# Designing a minibinder against a Selaginella pentacotripeptide-repeat region

The target is the pentacotripeptide-repeat region of a PRORP domain-containing protein from Selaginella moellendorffii.

Target sequence: MSKRTLVTWTALIAGYAHFGHGRDAIQIFHEMEVEGIDPDDLCFLKVISACTHIGLLEKALNYLLSMSSDHCLEPSQEHYVCVADGFGRIGNLKRAEEVIYGMPYKPNAEALGALLGACRIHPQNSPTIGKRAANQVLRDNNPKDVHRLLHIFT

Starting binder sequence: MSRRSLSRREFEEALEEFMEGAEELLEFADETDDEEAVAREAERLIEEARETLPDGSEDDLEMFEEVIEAIAEDFLR

Structure prediction before any mutation:
């Protein structure tokens, strides 16, 4: 009998996550690990996304941190942004900012956009975070990106 | 008319049934050596999804097709 591959496991996780069944996606990820299939960066992105969409933000953060500590995988900016978006949606702008500025990269336009978007939704939680992110957009980006990112904020 | 408006509840139930069907296909593929039977069942599941999902659900159909194709292609390799 053929053994399920990482591609099949990742497709199942992605399908469940896309259709709003994040708990099923997490369970499939666990079953994949029990079967001895090591996750890759894409697989982690899918399970992290599943976690953030159902509000399991501490589990999402734990998956993110485990990529390097347990799997020798370097999370990309996209992984960090996914977690930060989760915190931003629930109004925890401090945690969202910590995730974005704690990554080992200079925040790209997508990362700063996630902070600006969260600030627009939750303007009373930390107004200085939005101003700091907007100022970094102005300092670090070409005029085309600046206009697009600041439109999101407004 | 195979395409029709679905309520939110009916839409959510259809997506659940599609993923249940994908898991059944995976179990079937684990139990058989018949490549044509697996391919036929995969095509049936994709066609059923295409007929069930309303207009404007192209992203959902594409995601489901990717899931089914991953299962069927992995079996064939």
């Amino acid at each position: 009998m053929s053994k399920r591959t990482l591609v099949t496991w990742t497709a199942l996780i992605a399908g469940y996550a896309h259709f709003g069944h994040g708990r099923d996606a997490i369970q499939i990820f666990h079953e994949m690990e029990v079967e001895g299939i090591d996750p890759d960066d894409l697989c982690f992105l899918k399970v992290i996304s599943a976690c953030t969409h159902i509000g399991l933000l501490e589990k999402a953060l734990n998956y993110l941190l485990s990529m390097s500590s347990d799997h020798c995988l370097e999370p990309s900016q996209e992984h960090y942004v996914c977690v930060a978006d989760g915190f931003g949606r629930i109004g925890n702008l401090k945690r969202a900012e910590e995730v974005i500025y704690g990554m080992p990269y200079k925040p790209n336009a997508e990362a700063l956009g996630a902070l600006l978007g969260a600030c627009r939704i939750h303007p009373q939680n930390s107004p200085t975070i939005g101003k700091r992110a907007a100022n970094q957009v102005l300092r670090d980006n070409n005029p085309k990106d600046v206009h697009r990112l600041l439109h999101i904020f407004t | 008319m195979s395409r029709r408006s679905l309520s939110r509840r009916e839409f959510e139930e259809a997506l659940e049934e599609f993923m249940e069907g994908a898991e059944e296909l995976l179990e079937f593929a684990d139990e058989t050596d018949d490549e044509e039977a697996v391919a036929r069942e995969a095509e049936r599941l994709i066609e059923e999804a295409r007929e069930t999902l309303p207009d404007g659900s192209e992203d959902d159909l594409e995601m489901f097709e990717e899931v089914i194709e991953a299962i069927a292609e992995d079996f064939l390799r």

All structures and binding effects here are computed estimates that only experiments could confirm.

## The surface around target H18 and F19

Q: The starting binder is our first template, the design to beat. Its M19 rests against target G15, Y16 and F19, while its D59 grazes target H18 and its I71 grazes target T8 and L12. What does M19F+D59E+I71F do?

A: The combination is predicted to be harmful, and no reliable binding pose emerges. Two rigid rings may crowd the interface, though no single mutation can be blamed.

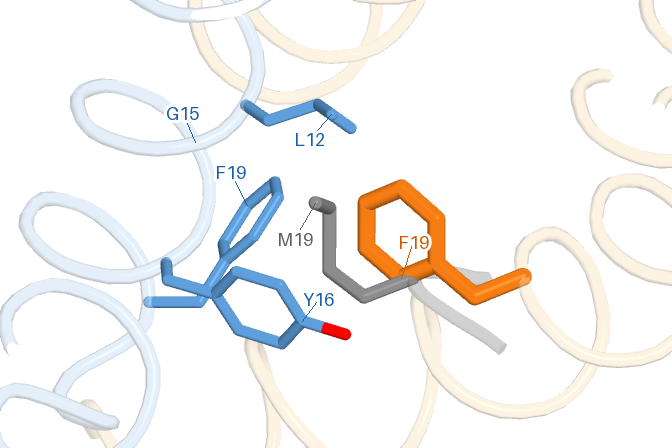
M19F overlaid on the template's pose near target L12, G15, Y16 and F19, with the old side chain gray, the new one orange and target residues blue. In every panel, a dashed line is a polar contact in that particular model; the text follows the consensus of the predictions, so the two can differ.

Q: Binder E16 contacts target H21, and binder D30 brushes target M1, S2 and R4. Binder D60 hydrogen-bonds to target H18 and touches target F19. How does E16D+D30N+D60V fare?

A: It is computed to be unfavorable, with the binder's placement uncertain. Valine's side chain cannot hydrogen-bond, which is one possible cause among the three changes.

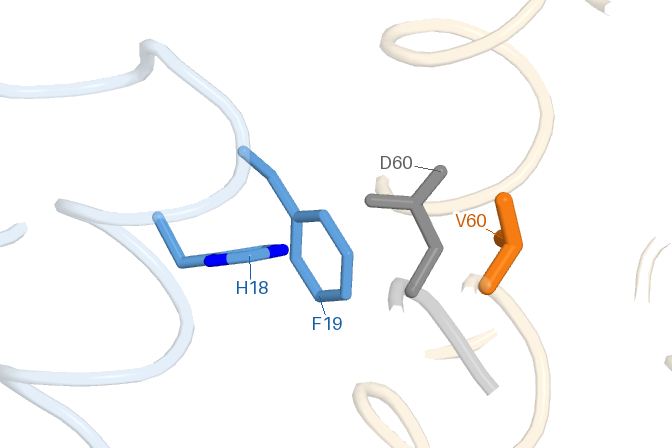
D60V overlaid on the template's pose beside target H18 and F19.

Q: Binder M63 lies against target A14, G15, H18 and F19. What happens with M63L alone?

A: Although conservative, the swap is predicted to be harmful and gives no dependable pose. Leucine is also hydrophobic, but its branched shape may fit less well than methionine's slender chain.

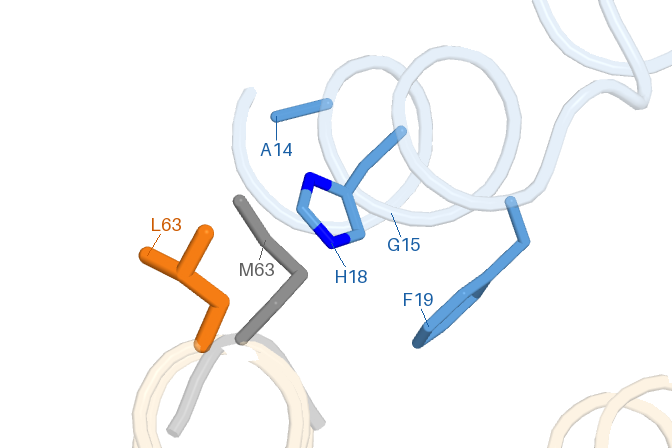
M63L overlaid on the template's pose among target A14, G15, H18 and F19.

Q: Binder L15 leans on target F19, binder E23 touches and hydrogen-bonds to target Y16, and binder T52 has no lasting target contact. What about L15M+E23D+T52A?

A: This design is computed to be unfavorable, and its docking is unresolved. The shorter aspartate might not reach target Y16, but the other mutations could also contribute.

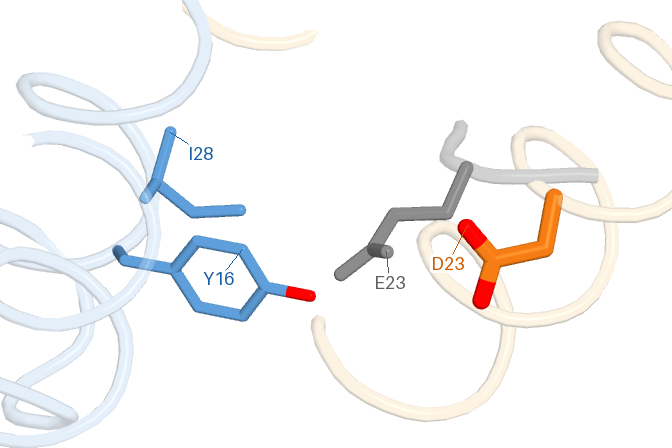
E23D overlaid on the template's pose near target Y16 and I28.

Q: Back at binder M63, beside target A14, G15, H18 and F19, what does M63V do?

A: Valine is predicted to be harmful, again without a trustworthy pose. It is short and branches next to the backbone, so it probably cannot cover the same patch.

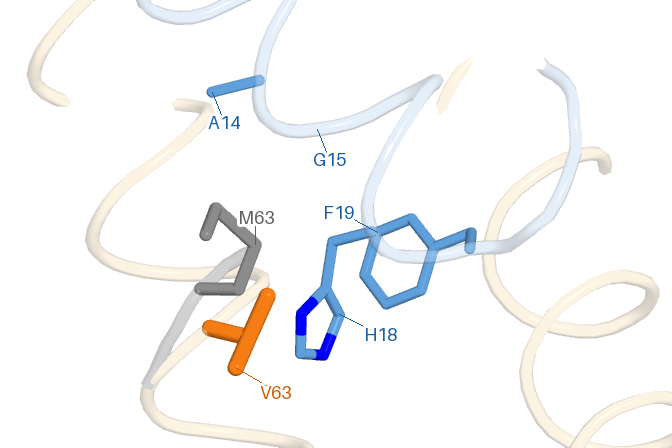
M63V overlaid on the template's pose with target A14, G15, H18 and F19.

Q: L15F+D30Q+M63R changes that methionine along with the binder's leucine against target F19 and its aspartate near the target's N-terminus. What is the result?

A: The set is computed to be unfavorable, and no convincing complex forms. Arginine would bring a charge onto a largely nonpolar patch, although its effect is not isolated. The starting binder remains the template.

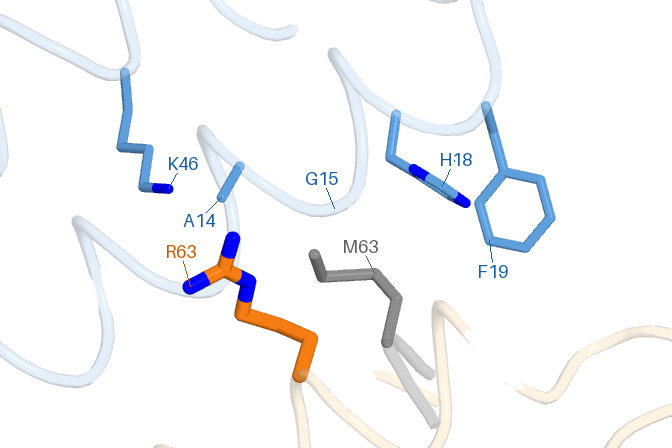
M63R shown with target A14, G15, H18, F19 and K46.

## The first helices and the loop at target H21

Q: Binder L26 sits against target R4 and T8. How does the isomer swap L26I fare?

A: It is predicted to be helpful, and this design becomes the template. Isoleucine keeps both contacts and adds target L12, so its different branching may settle better against this surface.

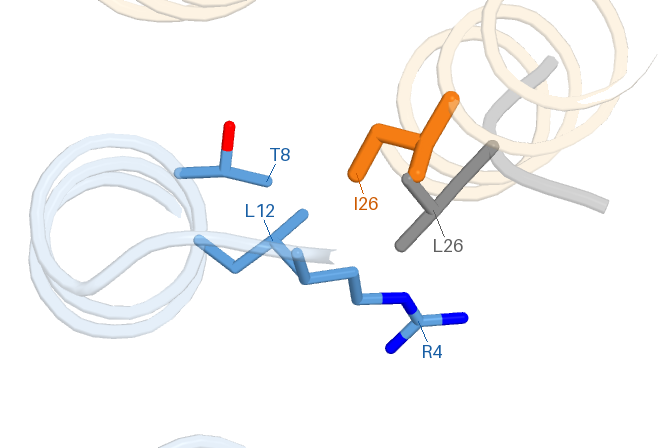
L26I beside target R4, T8 and L12.

Q: Binder E12 only skims target H21. What does E12H change?

A: The mutation is computed to be unfavorable. The histidine grazes target F19 instead, and binder I26 loses contact with target T8. A small shift of the binder's first helix could explain this, but the contacts do not settle it.

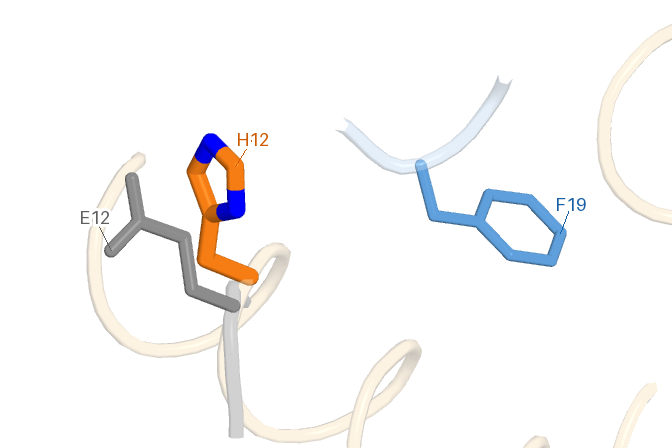
E12H near target F19.

Q: Across on the binder's third helix, V67 touches target A11. What happens with V67R?

A: It is predicted to be very harmful, leaving no credible pose. A long, charged side chain probably finds too little room where valine meets a small alanine.

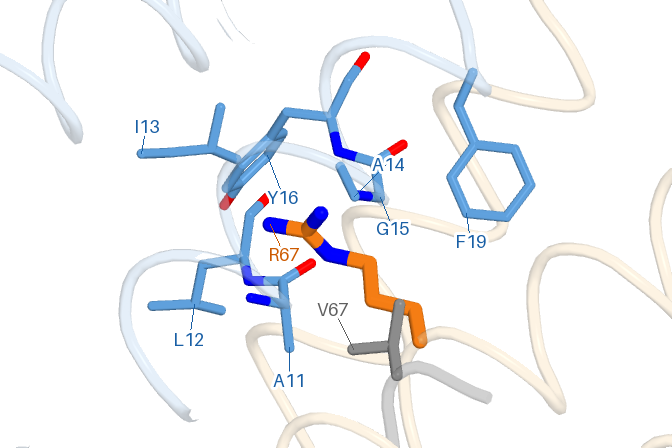
V67R overlaid on the template's pose near target A11, L12, A14, G15 and F19.

Q: In the current template, binder E16 makes only glancing contact with target H21. What does the charge reversal E16R do?

A: The reversal is computed to be favorable and joins L26I in the template. Arginine lies against target H21 and forms a salt bridge with target D24. Its reach and positive charge likely suit an acidic neighbor better than glutamate does.

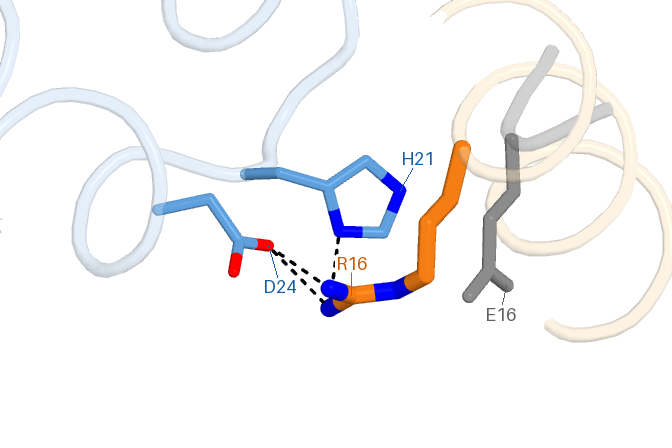
E16R with target H21 and D24.

## The face from target T8 to F19

Q: Binder I71 lightly touches target T8 and L12. How does I71K fare?

A: Lysine is predicted to be strongly harmful, and the binder has no well-defined placement. Even a light contact may shield a side chain from water, making a charge costly beside target L12.

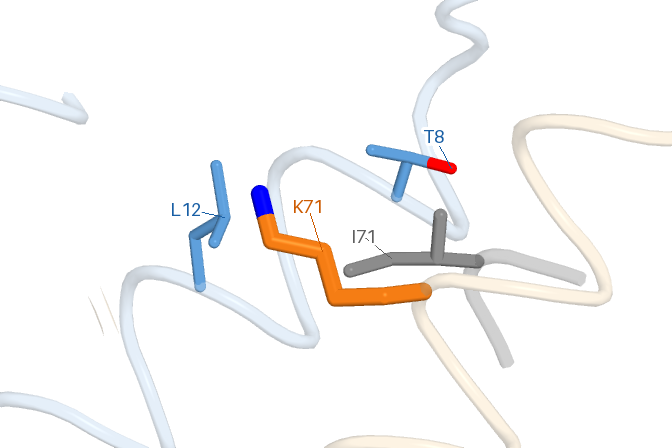
I71K overlaid on the template's pose beside target T8 and L12.

Q: Binder E23 now touches target L12 and Y16, with a hydrogen bond to the tyrosine. What does E23D do by itself?

A: Removing that one methylene is computed to be highly unfavorable. Aspartate forms a salt bridge with target R4 but gives up the contacts with target L12 and Y16. Glutamate's length therefore appears to matter, since keeping the charge is not enough.

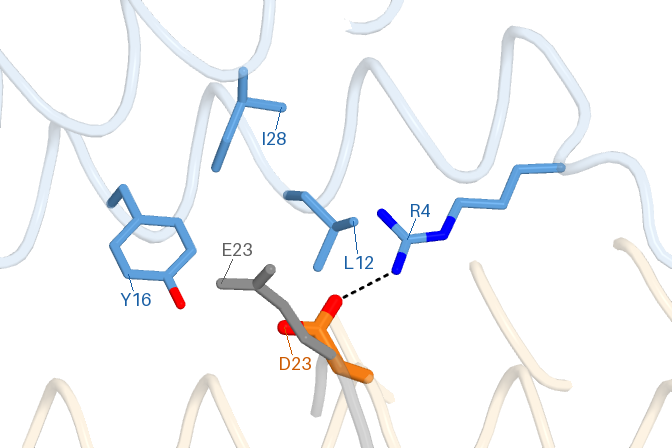
E23D among target R4, L12, Y16 and I28.

Q: Binder M63 still spans target A14, G15, H18 and F19. What about M63H?

A: Histidine is predicted to be harmful. It keeps contact with target H18 and F19 but loses A14 and G15. Together with the leucine and valine results, this suggests the patch prefers a flexible, unbranched, nonpolar chain.

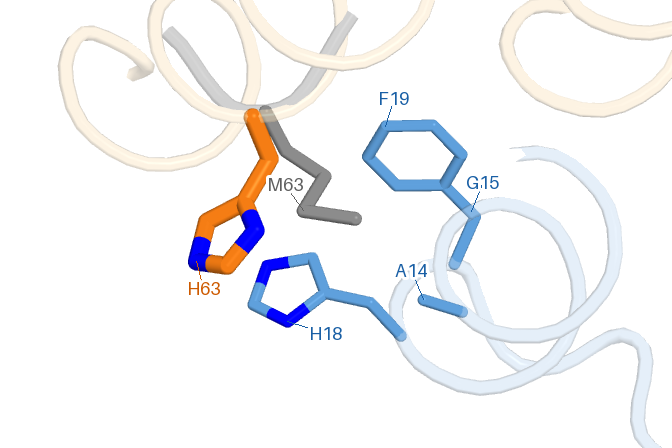
M63H with target A14, G15, H18 and F19.

## The binder's scaffold and its contact near target R4

Q: Binder I26 touches target R4, T8 and L12, whereas binder F11 and L45 have no persistent target contacts. What does F11Y+I26A+L45V do?

A: The trio is computed to be favorable, and all three mutations enter the template. Binder A26 retains only target R4, and binder Y11 and V45 still make no steady contact. Elsewhere, binder T32 gains a backbone hydrogen bond to target K3, and binder I71 settles against target T8. However, binder M63 loses target G15, and binder E23 nears the similarly charged target E31.

The binder may have reseated itself, but no one mutation can take the credit. Isoleucine's contact with target L12 is apparently dispensable in this setting.

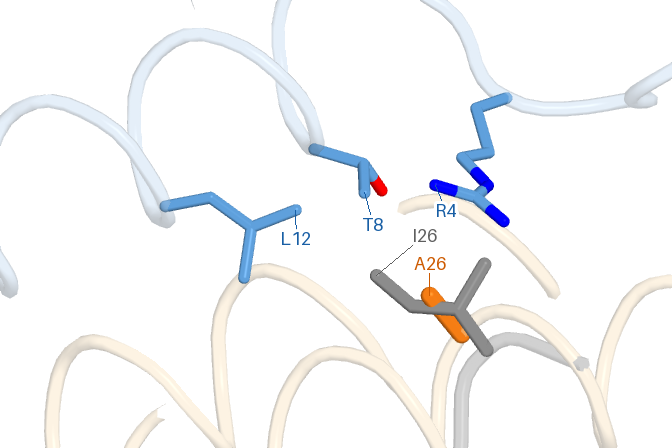
I26A near target R4, T8 and L12.

Q: E35, A39 and E41, on the binder's second helix, have no stable contact with the target. How does E35L+A39V+E41L fare?

A: It is predicted to be severely harmful, with no reliable complex. Interface contacts cannot explain this. Replacing two charges with leucines and adding a valine, which helices tolerate less well than alanine, may disturb the binder's fold.

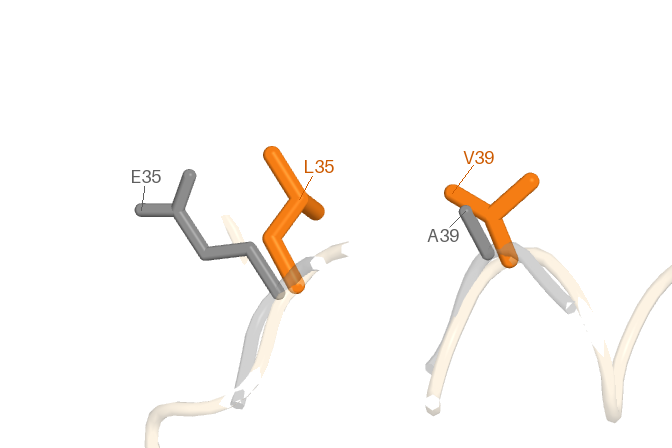
E35L and A39V overlaid on the template's pose, with no target residue close enough to draw.

## The binder's third helix

Q: Binder V67 still rests on target A11. What happens with V67F?

A: The mutation is computed to be strongly unfavorable. The ring touches target A11, A14, G15 and F19, and binder E20 gains a backbone hydrogen bond to target Y16. Yet binder D60 loses its hydrogen bond to target H18, and binder M63 loses target A14. As with arginine, bulk is the likely problem: the new contacts seem to displace existing ones.

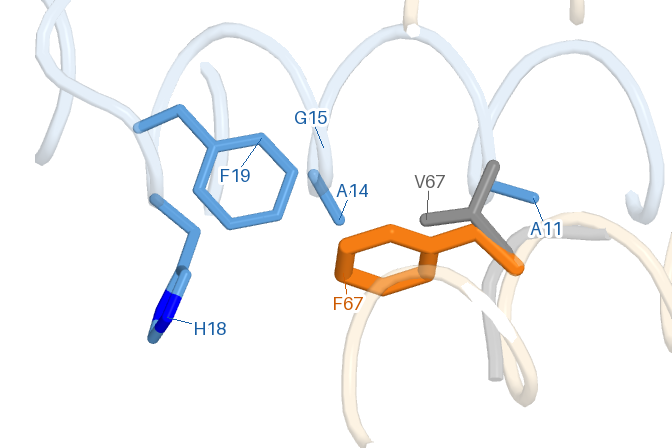
V67F among target A11, A14, G15, H18 and F19.

Q: Binder D59 brushes target H18, binder M63 contacts target A14, H18 and F19, and binder I71 meets target T8 and L12. What does D59Y+M63I+I71F do?

A: These mutations are predicted to be very harmful together, and the pose is uncertain, so the template stays. Isoleucine fits the pattern of branched residues faring poorly at binder position 63, but either new ring could share the blame.

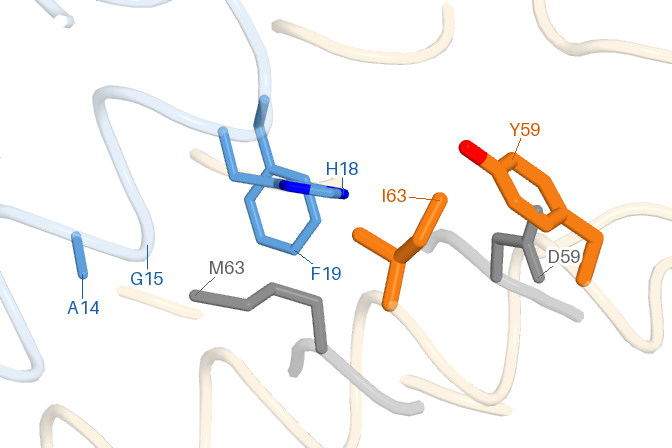
M63I and D59Y overlaid on the template's pose near target A14, G15, H18 and F19.

## What this target wants from a binder

The best design carries F11Y+E16R+L26A+L45V relative to the start. It is predicted to bind far better, with a confidently modelled interface.

Final binder sequence: MSRRSLSRREYEEALREFMEGAEELAEFADETDDEEAVAREAERVIEEARETLPDGSEDDLEMFEEVIEAIAEDFLR

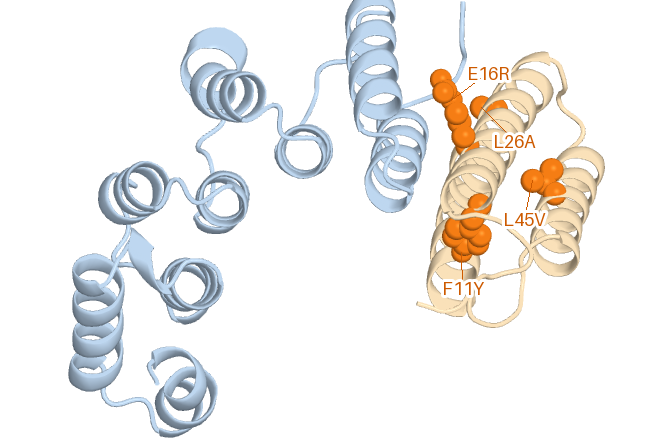
The final complex, with the target pale blue, the binder pale orange and side chains that differ from the start as orange spheres.

The predictions favor a close-fitting nonpolar center. Binder L15, M19, M63 and F64 gather around target F19, while binder V67 meets target A11 and binder I71 covers target T8 and L12. Methionine is preferred at binder position 63, a compact side chain at 67 and an uncharged one at 71. Binder position 26 can be as small as alanine, at least alongside Y11 and V45.

Around that center, the predictions favor polar side chains with suitable reach: binder R16 for target D24 and binder E23 for target Y16. The final model also pairs binder D60 with target H18, D74 with target T5 and T8, D30 with target S2 and R4, and D33 with target K3, though none of these aspartates is tested alone.

The predictions argue against bulk at binder position 67, positive charge at 67 or 71, branched side chains or histidine at 63, histidine at 12 and a shorter acid at 23. They also caution against making the binder's second helix more hydrophobic, even away from the target.